Scientist: The target is a bacterial RNA methyltransferase, or possibly one domain of it, with this sequence: MRPEASAGLLYVALIHFPVYDKNRKVVRTSLTPIDLHDIARACRTYGVRAFYVVTPLASQRELAQTICDHWTEGYGARYNPNRKEALALVRIAADLEETFRSIQAESGFLPVTVATGARITDWDLDCPGLRRLLHQPEGKPILILFGTGWGLLAETIQSADYRLAPIQGTGRYNHLSVRSAVSIFLDRIQGTRPQDPPDPPDKPLSRRSGPSTPESSR

The starting binder is a 66-residue minibinder: QSDEEYAKNPPEYSAEELSKMTYEQKAKLYLAFIGIPFSDDELYQKFLKIFEEEEKEEEEWSEENQ

In silico complex, binder last:
Amino acid sequence: MRPEASAGLLYVALIHFPVYDKNRKVVRTSLTPIDLHDIARACRTYGVRAFYVVTPLASQRELAQTICDHWTEGYGARYNPNRKEALALVRIAADLEETFRSIQAESGFLPVTVATGARITDWDLDCPGLRRLLHQPEGKPILILFGTGWGLLAETIQSADYRLAPIQGTGRYNHLSVRSAVSIFLDRIQGTRPQDPPDPPDKPLSRRSGPSTPESSR
Amino acid sequence: QSDEEYAKNPPEYSAEELSKMTYEQKAKLYLAFIGIPFSDDELYQKFLKIFEEEEKEEEEWSEENQ
Repeated sequence: MRPEASAGLLYVALIHFPVYDKNRKVVRTSLTPIDLHDIARACRTYGVRAFYVVTPLASQRELAQTICDHWTEGYGARYNPNRKEALALVRIAADLEETFRSIQAESGFLPVTVATGARITDWDLDCPGLRRLLHQPEGKPILILFGTGWGLLAETIQSADYRLAPIQGTGRYNHLSVRSAVSIFLDRIQGTRPQDPPDPPDKPLSRRSGPSTPESSR
Repeated sequence: QSDEEYAKNPPEYSAEELSKMTYEQKAKLYLAFIGIPFSDDELYQKFLKIFEEEEKEEEEWSEENQ
């Protein structure tokens, strides 16, 4: 066993229920093939161990499996072997509890959970911190939670072990697709470190409150 | 076309947006996103069946929560 391989186990979950719609109603979203493909490819690129598609309906889990089987075993596997490699990372689960048990079965540990969301204001972990957490000796596996629709429920976010600082742009526009958010975060925590822009060495961070987030905070 | 529909529909569809589509519209959308030629429609028919089962399952799930 290599210490870094044991300490660096990273997982991603894409949650389709419960999530918010734009009016903050609790909804279930349907799996889309573009999310499945793009997130799987990002996960393959950045050394994610498994990518969990989480959805409560058996028909939607069959949909996910059907798409994955096409690219891992069927005509698509011969047509595009690079897509086969990415989709082999996909796991399918009914809910987060099943996801946690699946990770525990393969890694030996329940994961440390890290919630994401564009409207999180009380975050307690940033990407440099998460990168360090991933590489701690004897660390537990890390599971990053992403919501479809307009994001994870507040209860899901508050139940996580950590809340990751949102991606902040240059202005008020804050509407990244979930697959873009996944790719940006994975690059920040797993990408080549010397290429990342450093924090200014002698200036405190700018105030995080302000018009750069779309969330009207209270 | 499917490219035009993709540009007008953001990748994160709401449950409401998808619930307004017919099974045929959803199956065609999903095939277009995975870029499969339509010469063999076996997967198309499988998607149609999956979406029919989704509707039945959603109804049962809603009834259990009454």

What is the site like?

Colleague: It is mostly helical. One target stretch presents S59, E62, L63, T66, I67, H70 and W71, and another P33, I34, H37 and D38. Target R179 and loop residues such as F17, R28 and S30 also belong to the site. Every structure and binding effect here is computed, not measured.

Scientist: Each trial is compared with the parent sequence, the best design so far. Does E12D, in a binder loop, favour or disfavour binding?

Colleague: It is predicted to do neither. Binder E12 only grazes target R179, whereas the shorter aspartate forms a salt bridge with it and rests against target I34. Binder Y30 also reaches target I67. These additions bring no evident benefit, so E12 stays.

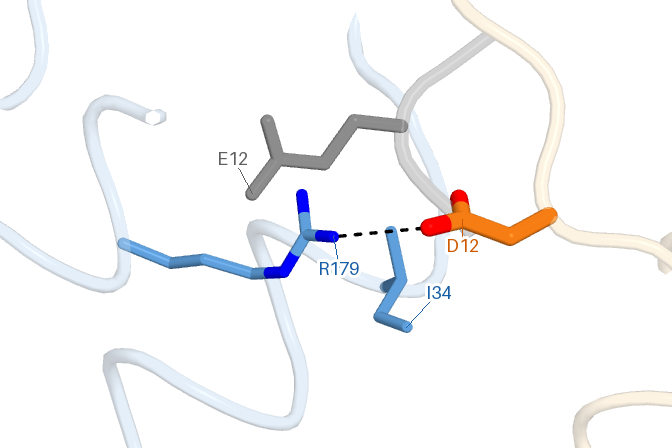
E12D near target I34 and R179, with the old binder overlaid on the new pose, the old side chain gray, the new one orange and target residues blue. These views use one predicted model apiece and draw its polar contacts as dashes; the text counts only contacts that most of the models share.

Scientist: How does E57L, in binder helix 4, fare against the parent sequence?

Colleague: It fares worse in the predictions. Binder E57 lies against target L57 and A58, and hydrogen-bonds to the backbone of A58 and S59 and to the S59 side chain. Leucine's side chain cannot make those bonds, which probably explains the loss, though the variant cannot be placed reliably. E57 is kept.

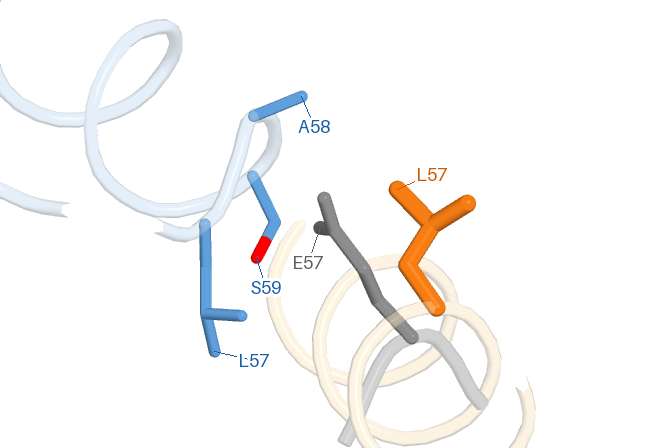
E57L laid onto the earlier design's pose, beside target L57, A58 and S59.

Scientist: What's the likely effect of Y30R, in binder helix 3?

Colleague: Likely a loss in binding, so it is dropped. The tyrosine sits against target P33 and L63 and hydrogen-bonds to the backbone of target L31. Where the arginine would lie is uncertain, but its charge plausibly suits this nonpolar patch poorly.

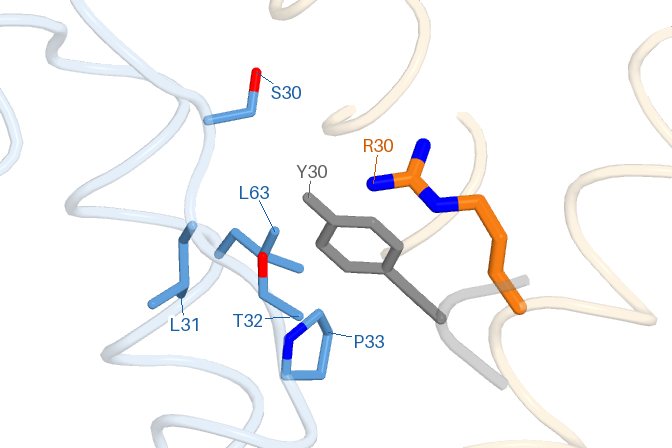
Y30R with target S30, L31, T32, P33 and L63.

Scientist: How does I50M, in helix 4, affect affinity?

Colleague: Predicted affinity decreases. Binder I50 nestles among target S59, E62 and L63, and no dependable arrangement emerges for methionine. Both are hydrophobic, so the compact, branched shape of isoleucine may be what matters. It stays.

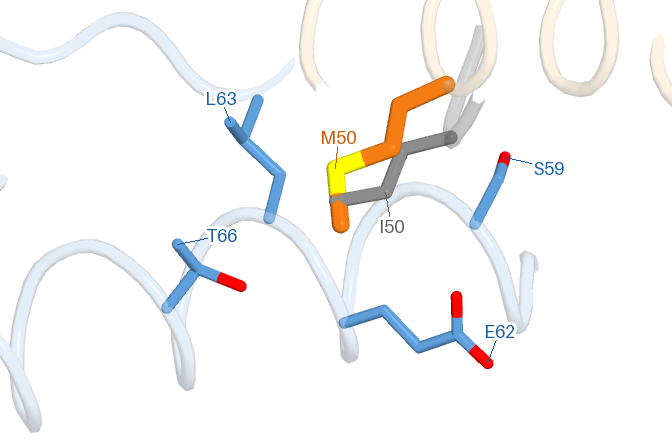
I50M with target S59, E62, L63 and T66.

Scientist: Is the loop variant E12Y likely to gain or lose affinity?

Colleague: Likely neither; affinity is expected to hold. The ring trades glutamate's faint contact with target R179 for packing against target I34, and binder Y30 again reaches target I67. As with aspartate, touching I34 seems insufficient, and the parent sequence is unchanged.

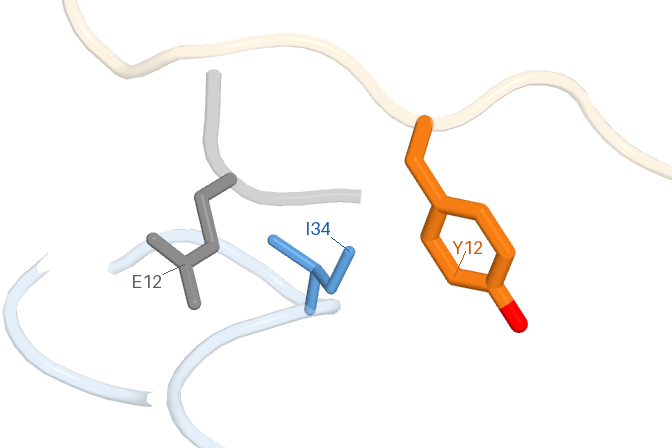
E12Y beside target I34, with the old binder overlaid on the new pose.

Scientist: Does the binder substitution I34E, in helix 3, favour binding or disfavour it?

Colleague: It is predicted to favour binding. The isoleucine leans on target I67 and W71. Glutamate keeps the I67 contact, lies against target H37 and hydrogen-bonds to both H37 and W71. Their ring nitrogens apparently reward a polar partner. Elsewhere, binder E57 gains packing against target S59, while binder E54 loses its salt bridge with target R28. I34E enters the parent sequence.

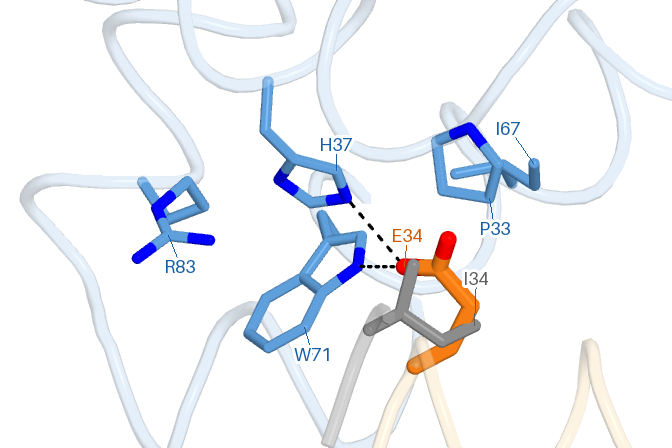
Binder I34E with target P33, H37, I67, W71 and R83.

Scientist: How does L43M, in helix 4, compare with that new parent sequence?

Colleague: It is predicted to fare better and is carried forward. Leucine only skims target T66 and H70, while the longer, more flexible methionine settles against T66. Binder E12 also gains a salt bridge with target R179, and the binder E34 backbone a hydrogen bond to H70, so the benefit may be partly indirect.

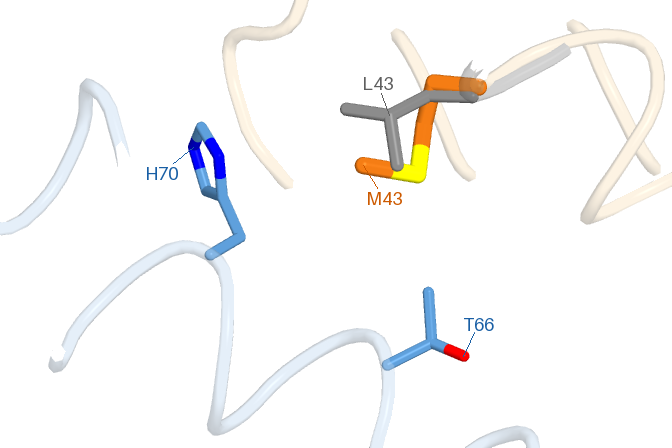
L43M with target T66 and H70.

Scientist: What should we expect from E34L, in helix 3?

Colleague: A predicted loss in binding. Leucine contacts target I67, H70 and W71 and keeps the backbone bond to H70, but gives up the hydrogen bonds to target H37 and W71. Binder Y30 gains contact with I67, and binder E57 loses its packing against target S59. Like isoleucine, leucine seems unable to replace the polar bonds with packing, so E34 remains.

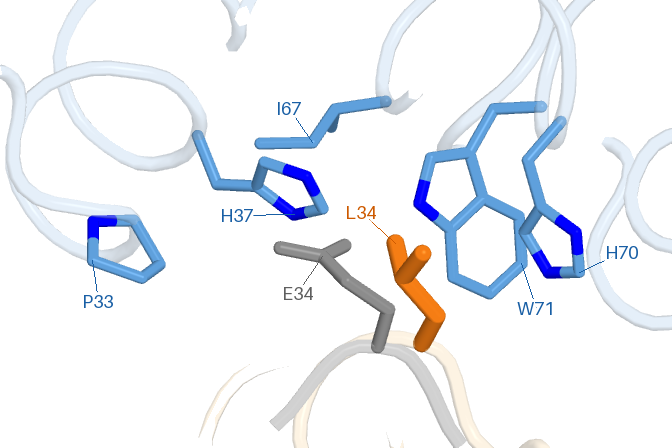
E34L with target P33, H37, I67, H70 and W71.

Scientist: What does I50Y+F51L, both in helix 4, do to affinity?

Colleague: Computed affinity decreases sharply, and neither substitution is kept. Tyrosine retains target E62 and L63, leaves S59, and touches and hydrogen-bonds to T66. Binder F51 rests on target L63, but the smaller leucine finds no lasting partner.

Other contacts shift too. Binder F33 reaches target H37 and binder E54 regains target R28, but binder E53 comes near the like-charged target E62. Binder E12 loses its salt bridge with target R179, and binder W61 its packing against R28. A bulky ring, lost packing or both could be responsible; this trial cannot separate them.

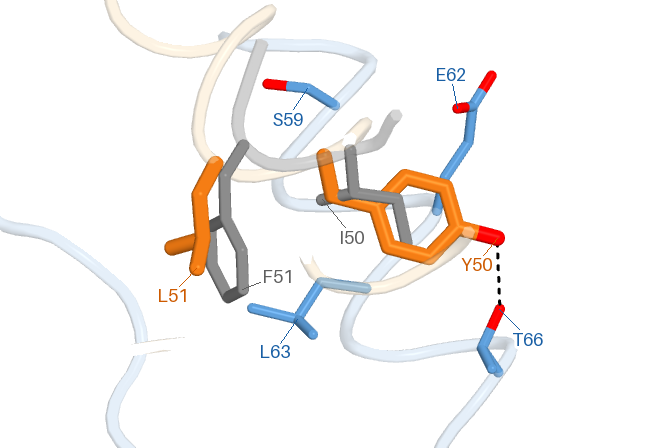
I50Y+F51L with target S59, E62, L63 and T66.

Scientist: Would I36F, in the loop after helix 3, gain or lose affinity?

Colleague: It is predicted to lose a great deal, so I36 stays. Either side chain lies against target H70, and the variant even adds packing of binder F33 against target H37 and binder E54 against target Q60. The contacts do not explain this loss.

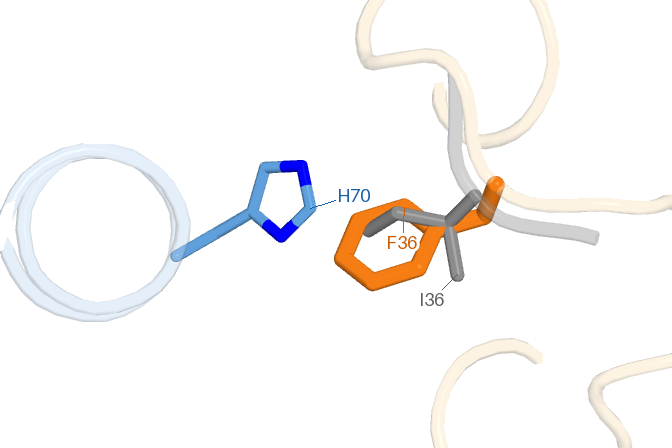
I36F beside target H70.

Scientist: Is K46N, in helix 4, favourable or unfavourable for binding?

Colleague: Unfavourable, by prediction. Binder K46 lies along target T66, whereas asparagine makes no persistent contact. Lysine's long hydrocarbon stem probably supplies reach that the short amide lacks, and K46 is retained.

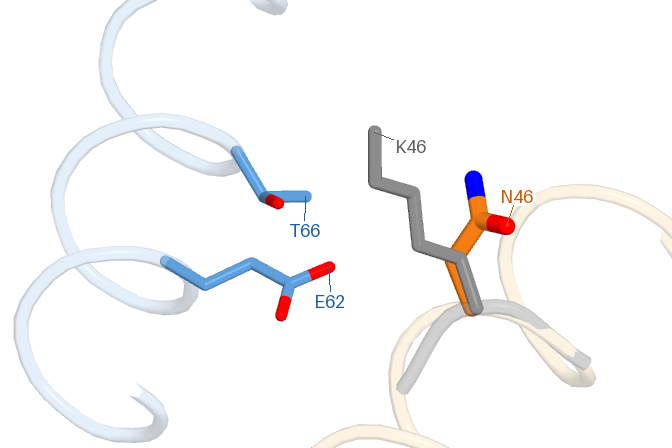
K46N with target E62 and T66.

Scientist: How does E54G, further along that helix, fare?

Colleague: About equally in the predictions. Binder E54 hydrogen-bonds to target S30 and Q60, while glycine merely brushes target S59, and binder E57 stops packing against S59. Those hydrogen bonds may contribute little overall, perhaps because water can replace them. The parent sequence keeps E54.

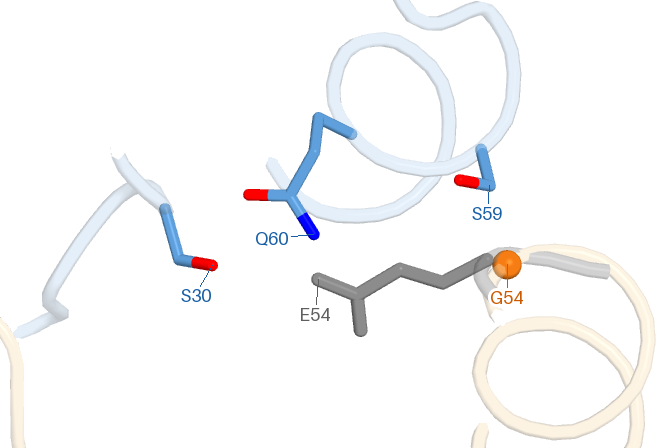
E54G with target S30, S59 and Q60.

Scientist: What's the likely effect of L29Y, in helix 3?

Colleague: A gain in binding is expected. Leucine has no regular contact with the target, but the larger tyrosine reaches target P33. Aromatic rings often pack well against proline, which may account for the gain. Binder Y30 also picks up target I67, while binder E12 loses its salt bridge with target R179. L29Y is carried forward.

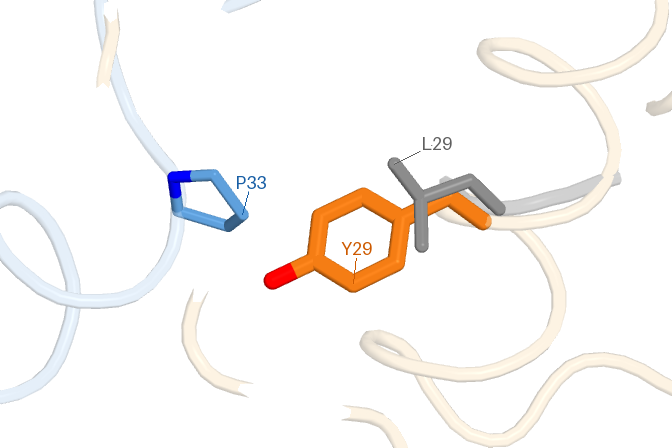
L29Y beside target P33.

Scientist: And the effect on affinity of Y30M, next door?

Colleague: Modelled affinity increases, and Y30M joins the parent sequence. Methionine keeps target P33 and I67, but loses tyrosine's contact with target L63 and its hydrogen bond to the target L31 backbone. The contacts alone don't explain the gain. A flexible, nonpolar side chain may fit this patch more comfortably than either a rigid ring or a charged arginine.

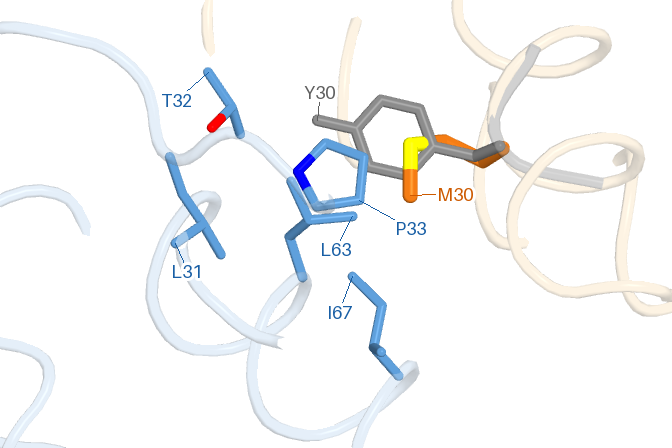
Y30M with target L31, T32, P33, L63 and I67.

Scientist: Is E34Y, in the same helix, likely to gain or lose affinity?

Colleague: It is expected to lose heavily. Tyrosine contacts target P33, I67, W71 and R83, with backbone-mediated hydrogen bonds involving P33, W71 and R83. However, glutamate's side-chain bonds to target H37 and W71 disappear, as does its backbone bond to target H70, and binder M30 loses I67. The ring may be too bulky here, and like isoleucine and leucine it leaves H37 without this partner. E34 stays.

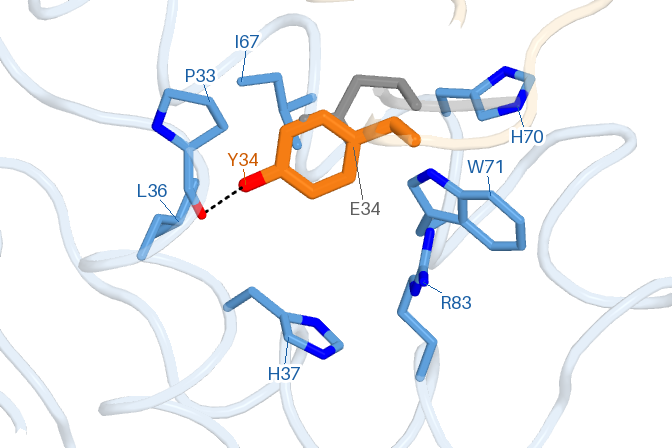
E34Y with target P33, L36, H37, I67, H70, W71 and R83.

Scientist: Does the loop substitution I36Y favour or disfavour binding?

Colleague: Neither, according to the prediction, so it is not adopted. Tyrosine rests on target H70 as isoleucine does and adds a hydrogen bond to it, while binder E53 approaches the like-charged target E62. Since phenylalanine does so poorly, the hydroxyl may offset some cost of the ring, although the two trials have different parent sequences.

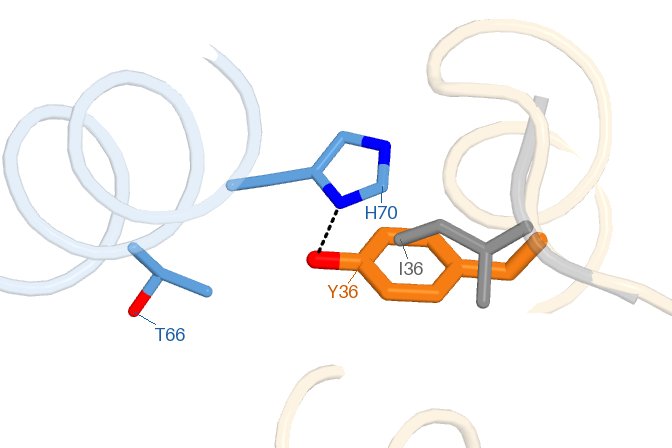
I36Y with target T66 and H70.

Scientist: How does E12R+Y23K, in the early loop and helix 3, fare against the parent sequence?

Colleague: It is predicted to fare better, and both substitutions are kept. Binder E12 by now rests against target I34. Arginine preserves that contact and forms a salt bridge with target D38, despite lying near the positive target R179. Binder position 23 has no sustained target contact as either tyrosine or lysine.

Meanwhile, binder M30 reaches target L63, binder E53 meets target S59, and the binder E57 backbone bonds to target R28, though binder Y29 leaves target P33. The D38 bridge is a plausible cause, as neither aspartate nor tyrosine makes it, but no variant isolates E12R from Y23K.

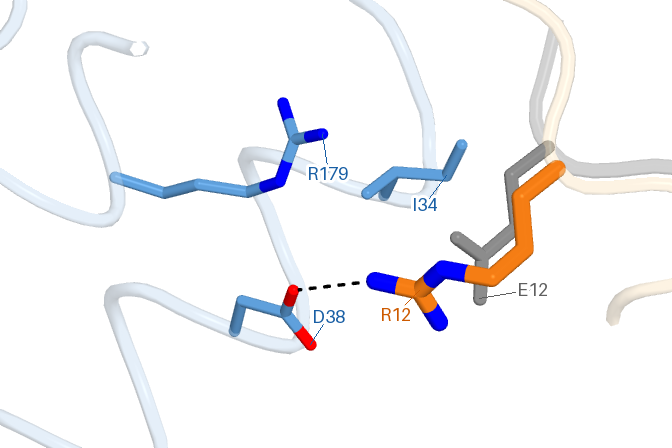
E12R with target I34, D38 and R179.

Scientist: What is I50N, in helix 4, likely to do?

Colleague: The prediction is a loss in binding. Asparagine still touches target S59 and L63 and hydrogen-bonds to the S59 backbone, but loses isoleucine's contact with target E62. Binder M30 also leaves L63, and binder E53 leaves S59. The new bond apparently cannot replace a well-fitted hydrophobic side chain, so I50 remains.

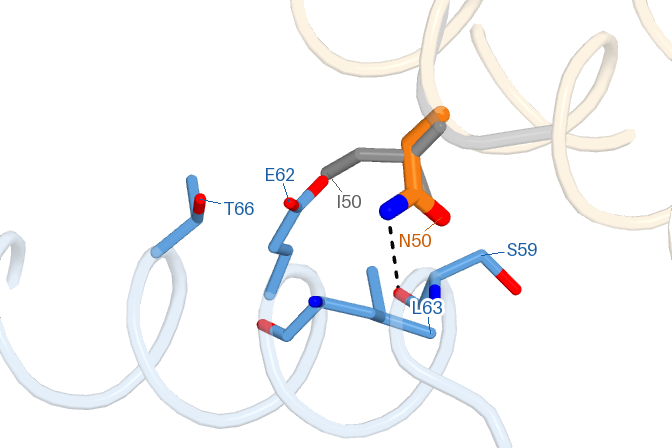
I50N with target S59, E62, L63 and T66.

Scientist: Which design is best overall?

Colleague: The one carrying E12R+Y23K+L29Y+Y30M+I34E+L43M. It is predicted to bind far better than the starting design, and its interface is modelled with confidence. Its sequence is: QSDEEYAKNPPRYSAEELSKMTKEQKAKYMLAFEGIPFSDDEMYQKFLKIFEEEEKEEEEWSEENQ

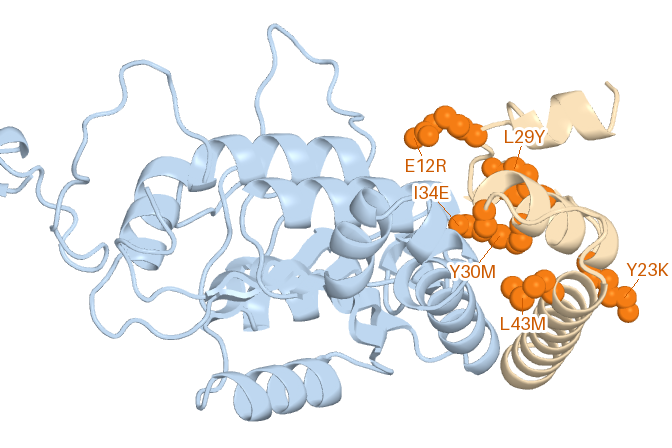
The whole final complex, with the target pale blue, the binder pale orange and the side chains that differ from the start as orange spheres.

Scientist: So what does this target want from a binder?

Colleague: The predictions favour a nonpolar core, with binder M30, F33, F47, I50 and F51 covering the region around target P33, L63 and I67. Of the residues tried, methionine does best at 30 and isoleucine at 50. They also favour glutamate at binder 34, bonding to target H37 and W71, and at binder 57, bonding to the backbone of target A58 and S59.

Around that core, a long side chain such as binder K46 reaches target T66, and isoleucine or tyrosine at binder 36 suits target H70. Binder Y29 and M43 each help when introduced, although their direct contacts do not persist in the final model. Binder R12 facing target D38 is favoured together with K23, while binder 54 tolerates losing its side chain.

The predictions argue against leucine, isoleucine and especially tyrosine at binder 34, phenylalanine at 36, arginine at 30, asparagine at 46, leucine at 57, methionine or asparagine at 50, and the I50Y+F51L pair. Added contacts alone are a poor guide: the favoured designs keep a well-fitted hydrophobic core and preserve the hydrogen bonds of binder E34 and E57.